Designing an antibody Fv against an archaeal nascent polypeptide-associated complex protein

Target sequence: MISNRQARRMMEKMGLNVEEIEGVKEVIMQMEGGRMIRVKDPTVYKLRTKEKDIAIYNVMGKEEVAEGEEEFTLSEEDVKLVMEQTGVTRDQAIQALVEAGGDLAAAILKLQQQSGN

Starting Fv: VH: EVQLQESGPSLVKPSQTLSLTCSVTGDSITGDHWSWIRKFPGNKLEYMGYISLKGATNYHPSLKSRISITRDTSKNQYYLQLNSVTTEDTATYYCARDSLEYWGQGTSVTVSS VL: DIVLTQSPATLSVTPGDSVSLSCRASQSVSISLHWYQQKSHESPRLLIKYKKYRDSGIPSRFSGSGSGTDFTLSINSVETEDFGMYFCQQGINNHQTFGGGTKLEIK

Predicted structure:
């Protein structure tokens, strides 16, 4: 397994200008058909090329591939279950799930406490 | 694919009740929330209310005393009743699924003597 | 009720222009801000849901942005089929509301 430090050294030895992009929590590659590739907690290097309008990014980290998803990792089944259990609208169900980080039980509990039922 | 179609009268006299039907195909009305929206002359849209997947209703406060949304699950239809209409209720009426991604084609209703 | 104020009321452009339509909410609507197009004699068409996500089949020239109370619908290189009304809508609570609309018309 090649380390981030080794990768940077290899790129610098090939004469590439390398800049680490700090503070990146996630890199998302959105693809046709709703597929996404997510790299969480990545190490990101920007490599400059001779062409000003072209940059190369080296992204190293744990990869996750998702299908039929956008920025929300919510399933229609989960959203409908929240609607069934709480009676709230789809927008309200999605909002609660997003606020709960996709945690179905936490979203339902929060909404039920707000309704007073 | 989910399809909605409004039906009902195009002309209603003042003080009467406006009654509209939304027929739904491609989805069960017990699986989602179903809305009524209207568009006034001058392009103003108003959300009127919804009936939930369990049959509970929620109405815009300005209509609360006059509006009723009901359903017949055996026909996969839901209904709008708007009592005591005036010329200000002249609009195009739409049915729509909850997150408003599926709309009916709309039905124009004129309230006039 | 949450008031959505759209500006400008009318936007006159030539096909190929890039434009931005504004929607301002009287209070935060969180993620619950959506954009619709309505052409003459048609039903509203969902363009952008939850601030920035294009609905299925919507051309990539449409994009949404913003947060809090200020939201923007952008159309990159307007096409002749894009002329019509544009509405924003919020559904954060049971009293859902629409903006007053922006008319996109040919110059």
């Amino acid at each position: 397994m090649i380390s981030n430090r080794q990768a940077r050294r290899m790129m610098e030895k090939m004469g590439l200008n390398v800049e680490e992009i700090e503070g990146v929590k996630e890199v998302i590659m959105q693809m046709e058909g709703g597929r996404m590739i997510r790299v969480k907690d990545p190490t990101v290097y920007k490599l400059r090329t001779k062409e000003k309008d072209i940059a190369i990014y080296n992204v190293m980290g744990k990869e996750e591939v998702a299908e039929g998803e956008e920025e929300f990792t919510l399933s229609e089944e989960d959203v409908k279950l929240v609607m069934e259990q709480t009676g709230v609208t789809r927008d309200q169900a999605i909002q609660a799930l997003v606020e709960a980080g996709g945690d179905l039980a936490a979203a339902i509990l929060k909404l039920q406490q707000q309704s007073g039922n | 694919e989910v399809q909605l179609q409004e039906s009902g009268p195009s002309l209603v006299k003042p003080s009467q009740t406006l009654s509209l039907t939304c027929s739904v195909t491609g989805d069960s009305i017990t699986g989602d929330h179903w809305s009524w929206i209207r568009k006034f002359p001058g392009n103003k849209l108003e959300y009127m209310g919804y009936i939930s997947l369990k049959g509970a209703t929620n109405y815009h406060p300005s209509l609360k005393s006059r509006i009723s949304i009901t359903r017949d699950t055996s026909k996969n239809q839901y209904y709008l009743q708007l009592n005591s209409v005036t010329t200000e209720d002249t609009a195009t009426y739409y049915c729509a699924r909850d997150s408003l991604e599926y709309w009916g084609q709309g039905t124009s209703v004129t309230v006039s003597s | 009720d949450i008031v959505l104020t759209q500006s400008p009321a009318t936007l006159s452009v030539t096909p190929g222009d890039s434009v931005s339509l504004s929607c301002r909410a009287s209070q935060s609507v969180s993620i619950s801000l959506h954009w619709y197009q309505q052409k003459s004699h048609e039903s509203p068409r969902l363009l952008i849901k939850y601030k920035k996500y294009r609905d299925s089949g919507i051309p990539s020239r449409f994009s949404g942005s913003g947060s809090g109370t200020d939201f923007t619908l952008s159309i990159n290189s307007v096409e002749t089929e894009d002329f019509g009304m544009y509405f924003c809508q919020q559904g954060i609570n049971n009293h859902q509301t629409f903006g007053g609309g922006t008319k996109l018309e040919i110059k």

The site centers on the target's helical residues Lys80, Met83, Glu84, Arg90, Asp91, Ile94 and Gln95, and the loop from Gly87 to Thr89. Binder residues carry H: (heavy) or L: (light) and are numbered sequentially along each chain; unprefixed residues are the target's. All structures and binding effects are computed, and none has been tested experimentally. Each round is compared with the parent, the best design so far.

Problem 1. H:Arg97 in CDR-H3 lies near the like-charged Arg90, and L:His34 in CDR-L1 hydrogen-bonds to Asp91. What does H:R97Y/L:H34K do?

Solution. Predicted affinity falls, and the parent stays. The model finds no reliable pose, so contacts cannot explain the loss or assign it to either swap.

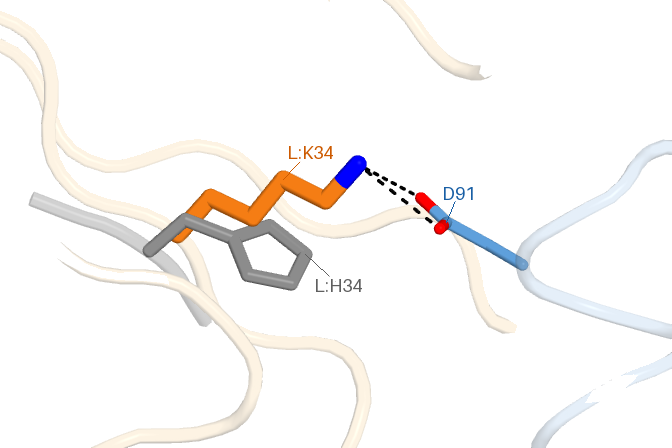
L:H34K near Asp91, with the old side chain gray, the new one orange and target residues blue. Throughout, dashed lines are the polar contacts of just the one model drawn; only those that persist from model to model count as bonds in the text.

Problem 2. L:Ser32 in CDR-L1 touches and hydrogen-bonds to Asp91, while L:Tyr53 in CDR-L2 hydrogen-bonds to Glu71. How does L:S32F/L:Y53R fare?

Solution. The pair is predicted to be beneficial and becomes the parent. L:Phe32 rests against Asp91, Ile94 and Gln95, while L:Arg53 has no lasting contact. Covering nonpolar helix surface may outweigh the lost hydrogen bonds, though neither swap is tested alone.

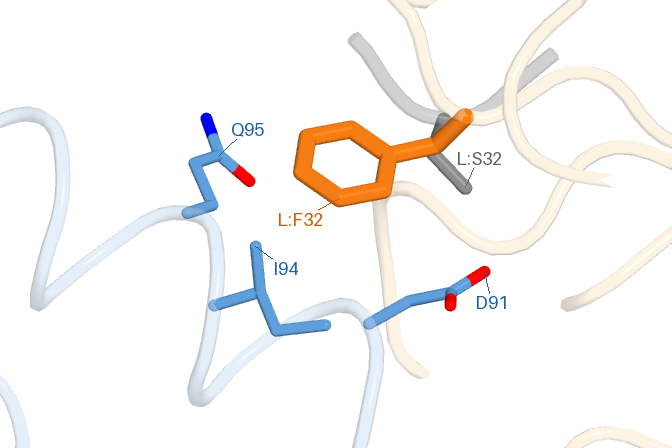
L:S32F with Asp91, Ile94 and Gln95.

Problem 3. In CDR-H2, H:Leu53 and H:Lys54 both lie against Glu84. What follows from H:L53W/H:K54R?

Solution. Predicted affinity falls. H:Trp53 reaches Lys80 as well as Glu84, but H:Arg54 only grazes Glu84, and H:Ser99 loses its hydrogen bond to Arg90. The two larger side chains may fit this helix poorly together.

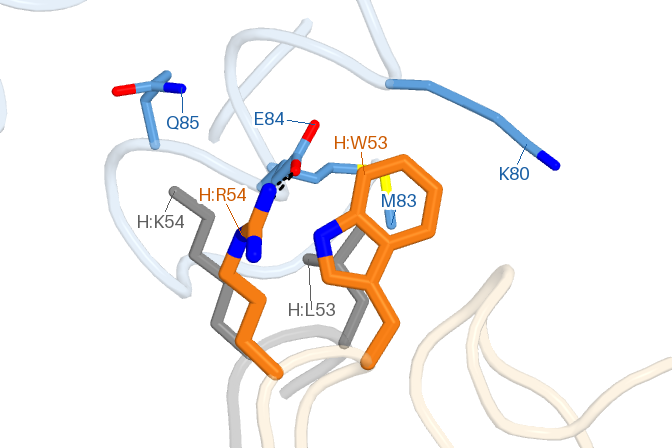
H:L53W/H:K54R with Lys80, Met83, Glu84 and Gln85.

Problem 4. L:Tyr50 in CDR-L2 hydrogen-bonds to Asp91 and leans on Ile94. What is the effect of L:Y50N?

Solution. The swap is predicted to be strongly deleterious. L:Asn50 scarcely reaches Asp91, and heavy-chain packing against Gly87 and Thr89 is lost. Asparagine is probably too short to replace a ring that offers both a hydroxyl and a nonpolar face.

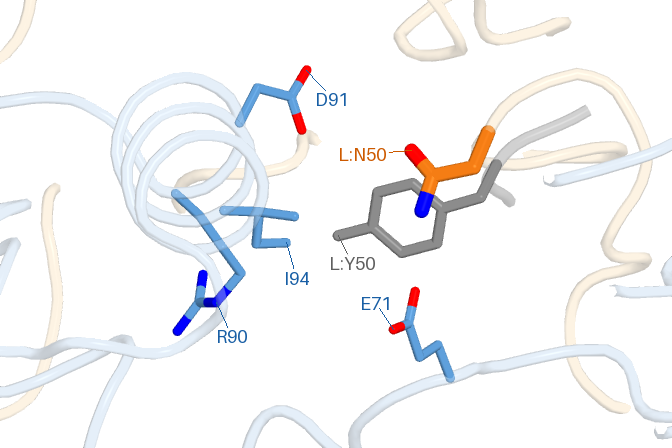
L:Y50N with Glu71, Arg90, Asp91 and Ile94.

Problem 5. H:Leu53 sits against Glu84. What happens with H:L53M?

Solution. Predicted affinity rises, and this becomes the parent. H:Met53 contacts Lys80, Met83 and Glu84. Its flexible, unbranched side chain likely settles along the nonpolar parts of all three.

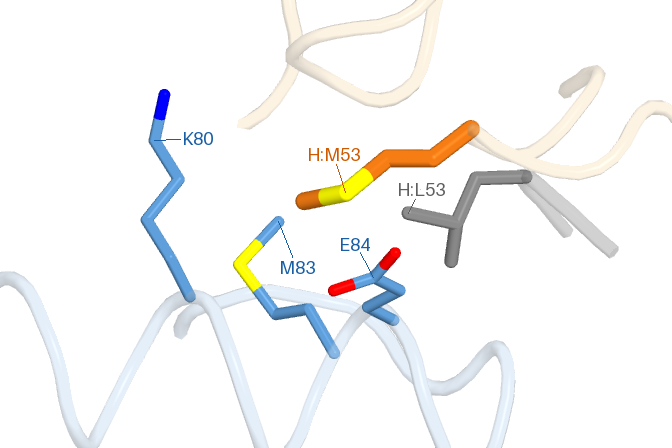
H:L53M with Lys80, Met83 and Glu84.

Problem 6. H:Gly31 in CDR-H1 hydrogen-bonds through its backbone to Lys80. H:Tyr50 in CDR-H2 bonds to the Gly87 backbone and touches Thr89. How does H:G31K/H:Y50R compare?

Solution. The pair is predicted to be neutral, so the parent stays. Both hydrogen bonds survive. Thr89 packing and the salt bridge from H:Asp32 to Arg90 are lost, perhaps offset by new backbone bonds from L:Gly91 to Thr89 and Asp91.

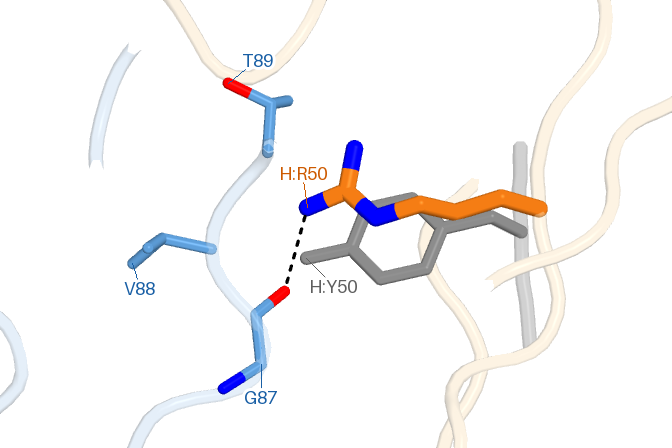
H:Y50R with Gly87, Val88 and Thr89.

Problem 7. H:Asp32 in CDR-H1 forms salt bridges with Lys80 and Arg90, and L:Lys52 in CDR-L2 brushes Glu70. What does H:D32S/L:K52R do?

Solution. Predicted affinity hardly moves, and neither swap is kept. H:Ser32 hydrogen-bonds to Lys80, L:Arg52 finds no stable partner, and CDR-H3 loses bonds to Arg90. The contacts do not explain why these losses cost so little.

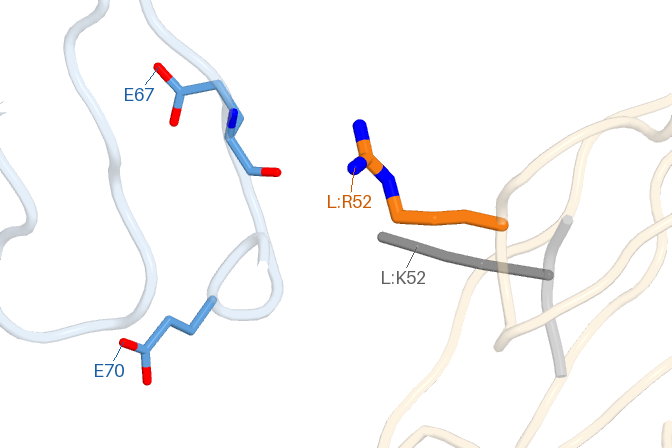
L:K52R with Glu67 and Glu70.

Problem 8. H:Lys54 lies against Glu84 and forms a salt bridge with it. How does H:K54Y fare?

Solution. Predicted affinity falls sharply. H:Tyr54 still touches Glu84, but the salt bridge is gone and H:Met53 slips off Lys80. A neutral ring seems a poor substitute for a slender cation beside this acid.

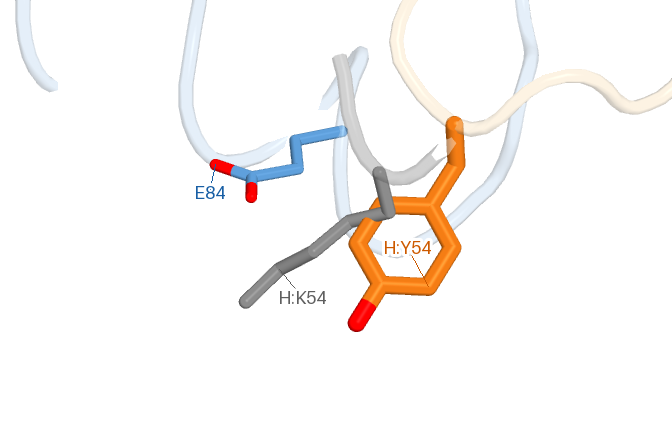
H:K54Y with Glu84.

Problem 9. H:Lys54 pairs with Glu84, while L:Ile31 in CDR-L1 has no consistent contact. What comes of H:K54H/L:I31Y?

Solution. This pair is predicted to be deleterious. H:His54 touches Glu84 without a salt bridge, H:Met53 again leaves Lys80, and L:Tyr31 only skims Glu67, Ile94 and Val98. The lost charge pair is a plausible cause, but the swaps are not separated.

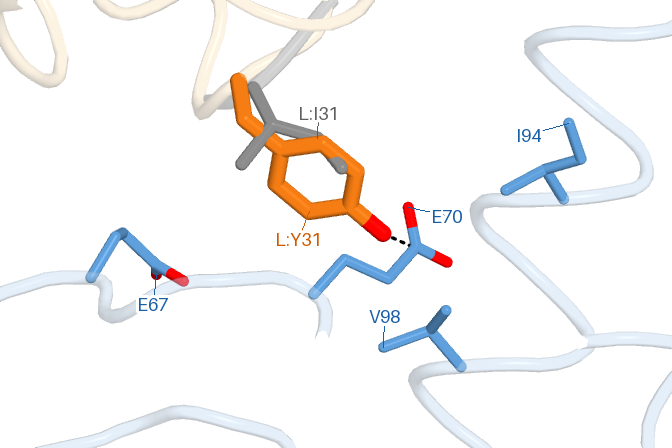
L:I31Y with Glu67, Glu70, Ile94 and Val98, the old binder overlaid on the new pose.

Problem 10. H:Met53 spans Lys80, Met83 and Glu84. What is the effect of H:M53K?

Solution. Predicted affinity falls steeply. H:Lys53 keeps only Glu84, the bonds from H:Gly31 and H:Asp32 to Lys80 vanish, and H:Asp98 loses its salt bridge with Arg90. A positive charge probably repels Lys80 and suits the nonpolar Met83 poorly.

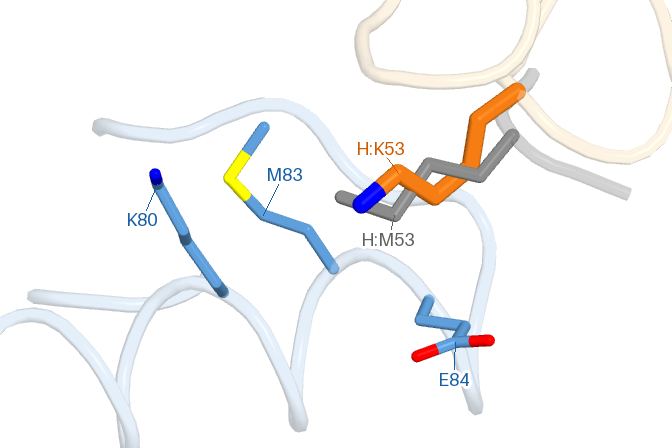
H:M53K with Lys80, Met83 and Glu84.

Problem 11. L:Tyr50 engages Asp91 and Ile94, while L:Gly91 in CDR-L3 lightly touches Thr89, Asp91 and Gln92. What does L:Y50M/L:G91N do?

Solution. The pair is predicted to be strongly deleterious. L:Met50 touches Asp91 but loses the hydrogen bond and Ile94. L:Asn91 bonds to Asp91 and Gln92, while H:His33 lets go of Gly87. Given round 4, losing the tyrosine is a likely contributor.

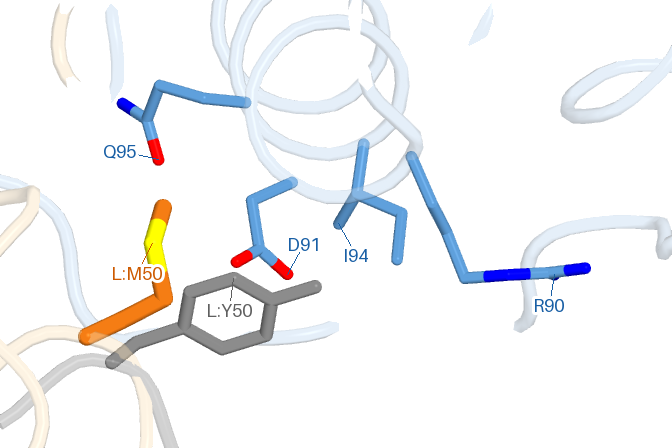
L:Y50M with Arg90, Asp91, Ile94 and Gln95.

Problem 12. L:Lys52 makes glancing contact with Glu70. What does L:K52R do alone?

Solution. Predicted affinity is essentially unchanged, so the parent stays. L:Arg52 lies against Glu69 and forms a salt bridge, which may be worth little at the edge of the site. This also suggests that H:D32S cost little in round 7.

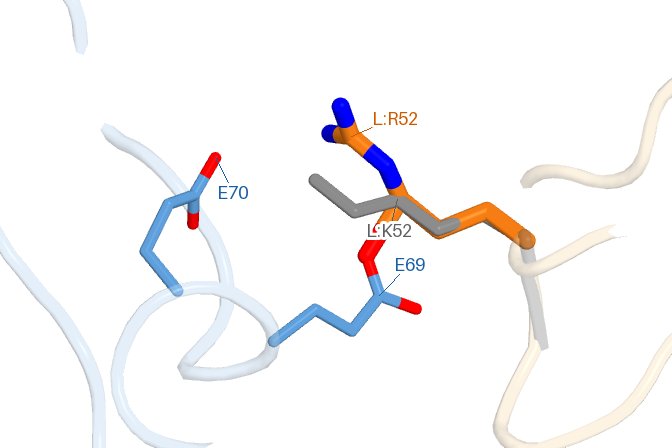
L:K52R with Glu69 and Glu70, the old binder overlaid on the new pose.

Problem 13. L:Tyr50 contacts Asp91 and Ile94, and L:Gly91 just reaches Thr89, Asp91 and Gln92. How does L:Y50R/L:G91Y compare?

Solution. Predicted affinity falls a long way. No dependable pose emerges, leaving no contacts to interpret. The result fits a need for L:Tyr50, though crowding by L:Tyr91 could also matter.

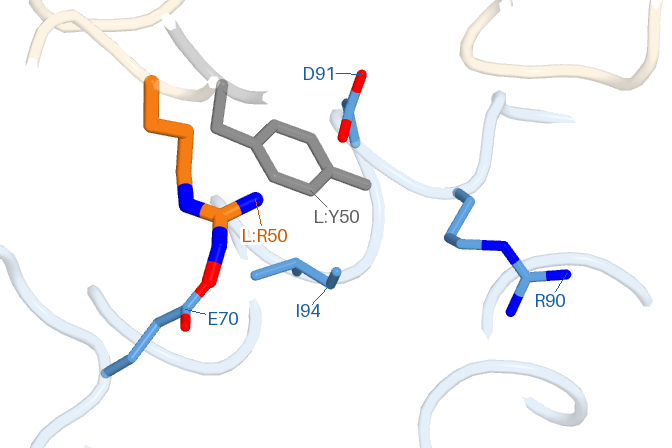
L:Y50R with Glu70, Arg90, Asp91 and Ile94.

Problem 14. H:Ser99 in CDR-H3 hydrogen-bonds to Arg90, and L:Ser30 in CDR-L1 has no regular partner. What follows from H:S99G/L:S30K?

Solution. Predicted affinity rises, making this the parent. H:Gly99 hardly meets Arg90, but L:Lys30 forms a salt bridge with Glu99 and hydrogen bonds to Gln95 and the Gly33 backbone. Lysine's reach and charge plausibly help, although the glycine may share the credit.

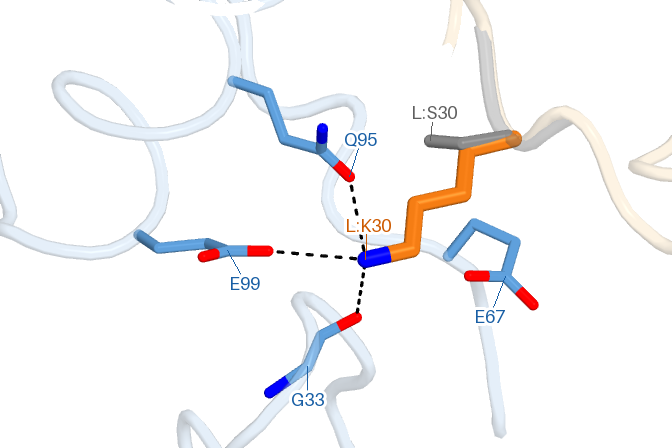
L:S30K with Gly33, Glu67, Gln95 and Glu99, the old binder overlaid on the new pose.

Problem 15. L:Gly91 sits at the fringe of Thr89, Asp91 and Gln92. What happens with L:G91P?

Solution. The swap is predicted to be neutral and is not kept. L:Pro91 presses against Asp91 and the L:Ile92 backbone bonds to Gln92, while H:Met53 loses Lys80 and L:Lys30 its bond to Gln95. Gains and losses appear to cancel.

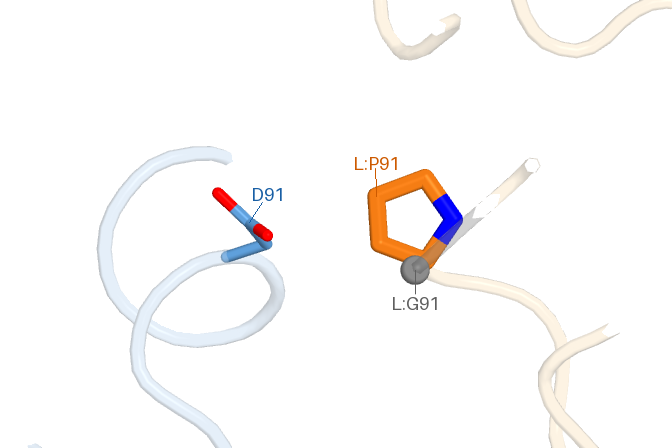
L:G91P with Asp91.

Problem 16. L:Ile92 in CDR-L3 grazes Gln92 and Gln95. What does L:I92S do?

Solution. Predicted affinity holds level, and the parent stays. L:Ser92 touches the same glutamines just as faintly, suggesting that this side chain contributes little.

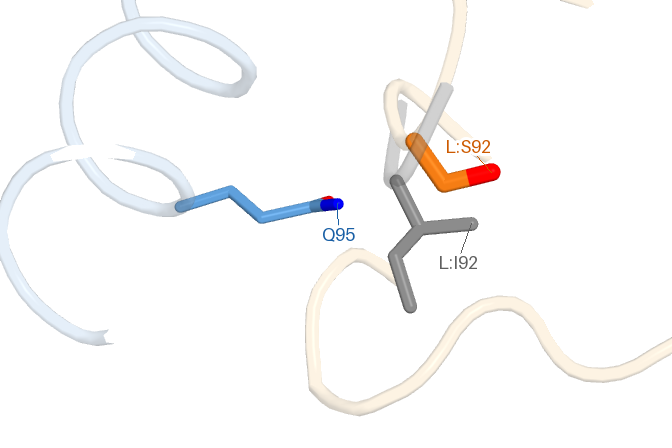
L:I92S with Gln95.

The best design comes from round 14 and carries H:L53M/H:S99G/L:S30K/L:S32F/L:Y53R. Its predicted affinity is far above that of the starting Fv, and its interface is modeled with confidence.

Final Fv: VH: EVQLQESGPSLVKPSQTLSLTCSVTGDSITGDHWSWIRKFPGNKLEYMGYISMKGATNYHPSLKSRISITRDTSKNQYYLQLNSVTTEDTATYYCARDGLEYWGQGTSVTVSS VL: DIVLTQSPATLSVTPGDSVSLSCRASQSVKIFLHWYQQKSHESPRLLIKYKKRRDSGIPSRFSGSGSGTDFTLSINSVETEDFGMYFCQQGINNHQTFGGGTKLEIK

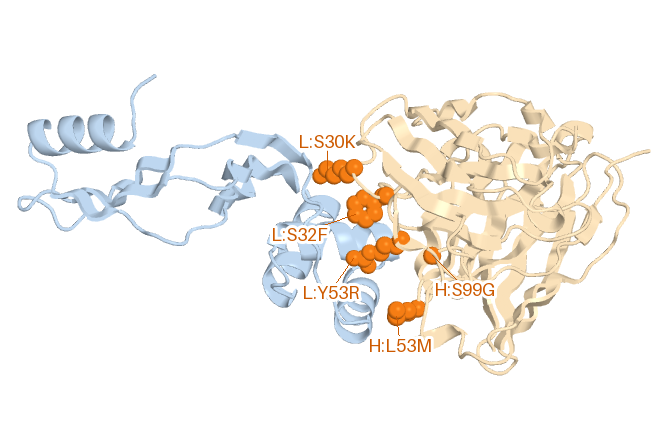
The final complex, with the target pale blue, the binder pale orange and side chains changed from the start as orange spheres.

The predictions favor a flexible nonpolar side chain such as H:Met53 across Lys80, Met83 and Glu84, with H:Lys54 beside Glu84, although the final model shows that lysine packing without a salt bridge. Around Asp91 and Ile94 they favor L:Tyr50, with its ring and hydroxyl. They also favor the aromatic L:Phe32 over Ile94 and Gln95 and the long, cationic L:Lys30 near Glu99, each supported only as part of a pair.

In the final model, H:His33 and H:Tyr50 donate hydrogen bonds to the target's loop backbone, H:Asp32 and H:Asp98 pair with Arg90, and L:His34 bonds to Asp91. H:Asp32 appears replaceable by serine, and L:52, L:91 and L:92 tolerate arginine, proline and serine respectively, without gain. The predictions argue against lysine at H:53, rings at H:54, replacing L:Tyr50, and the pairs H:L53W/H:K54R and H:R97Y/L:H34K.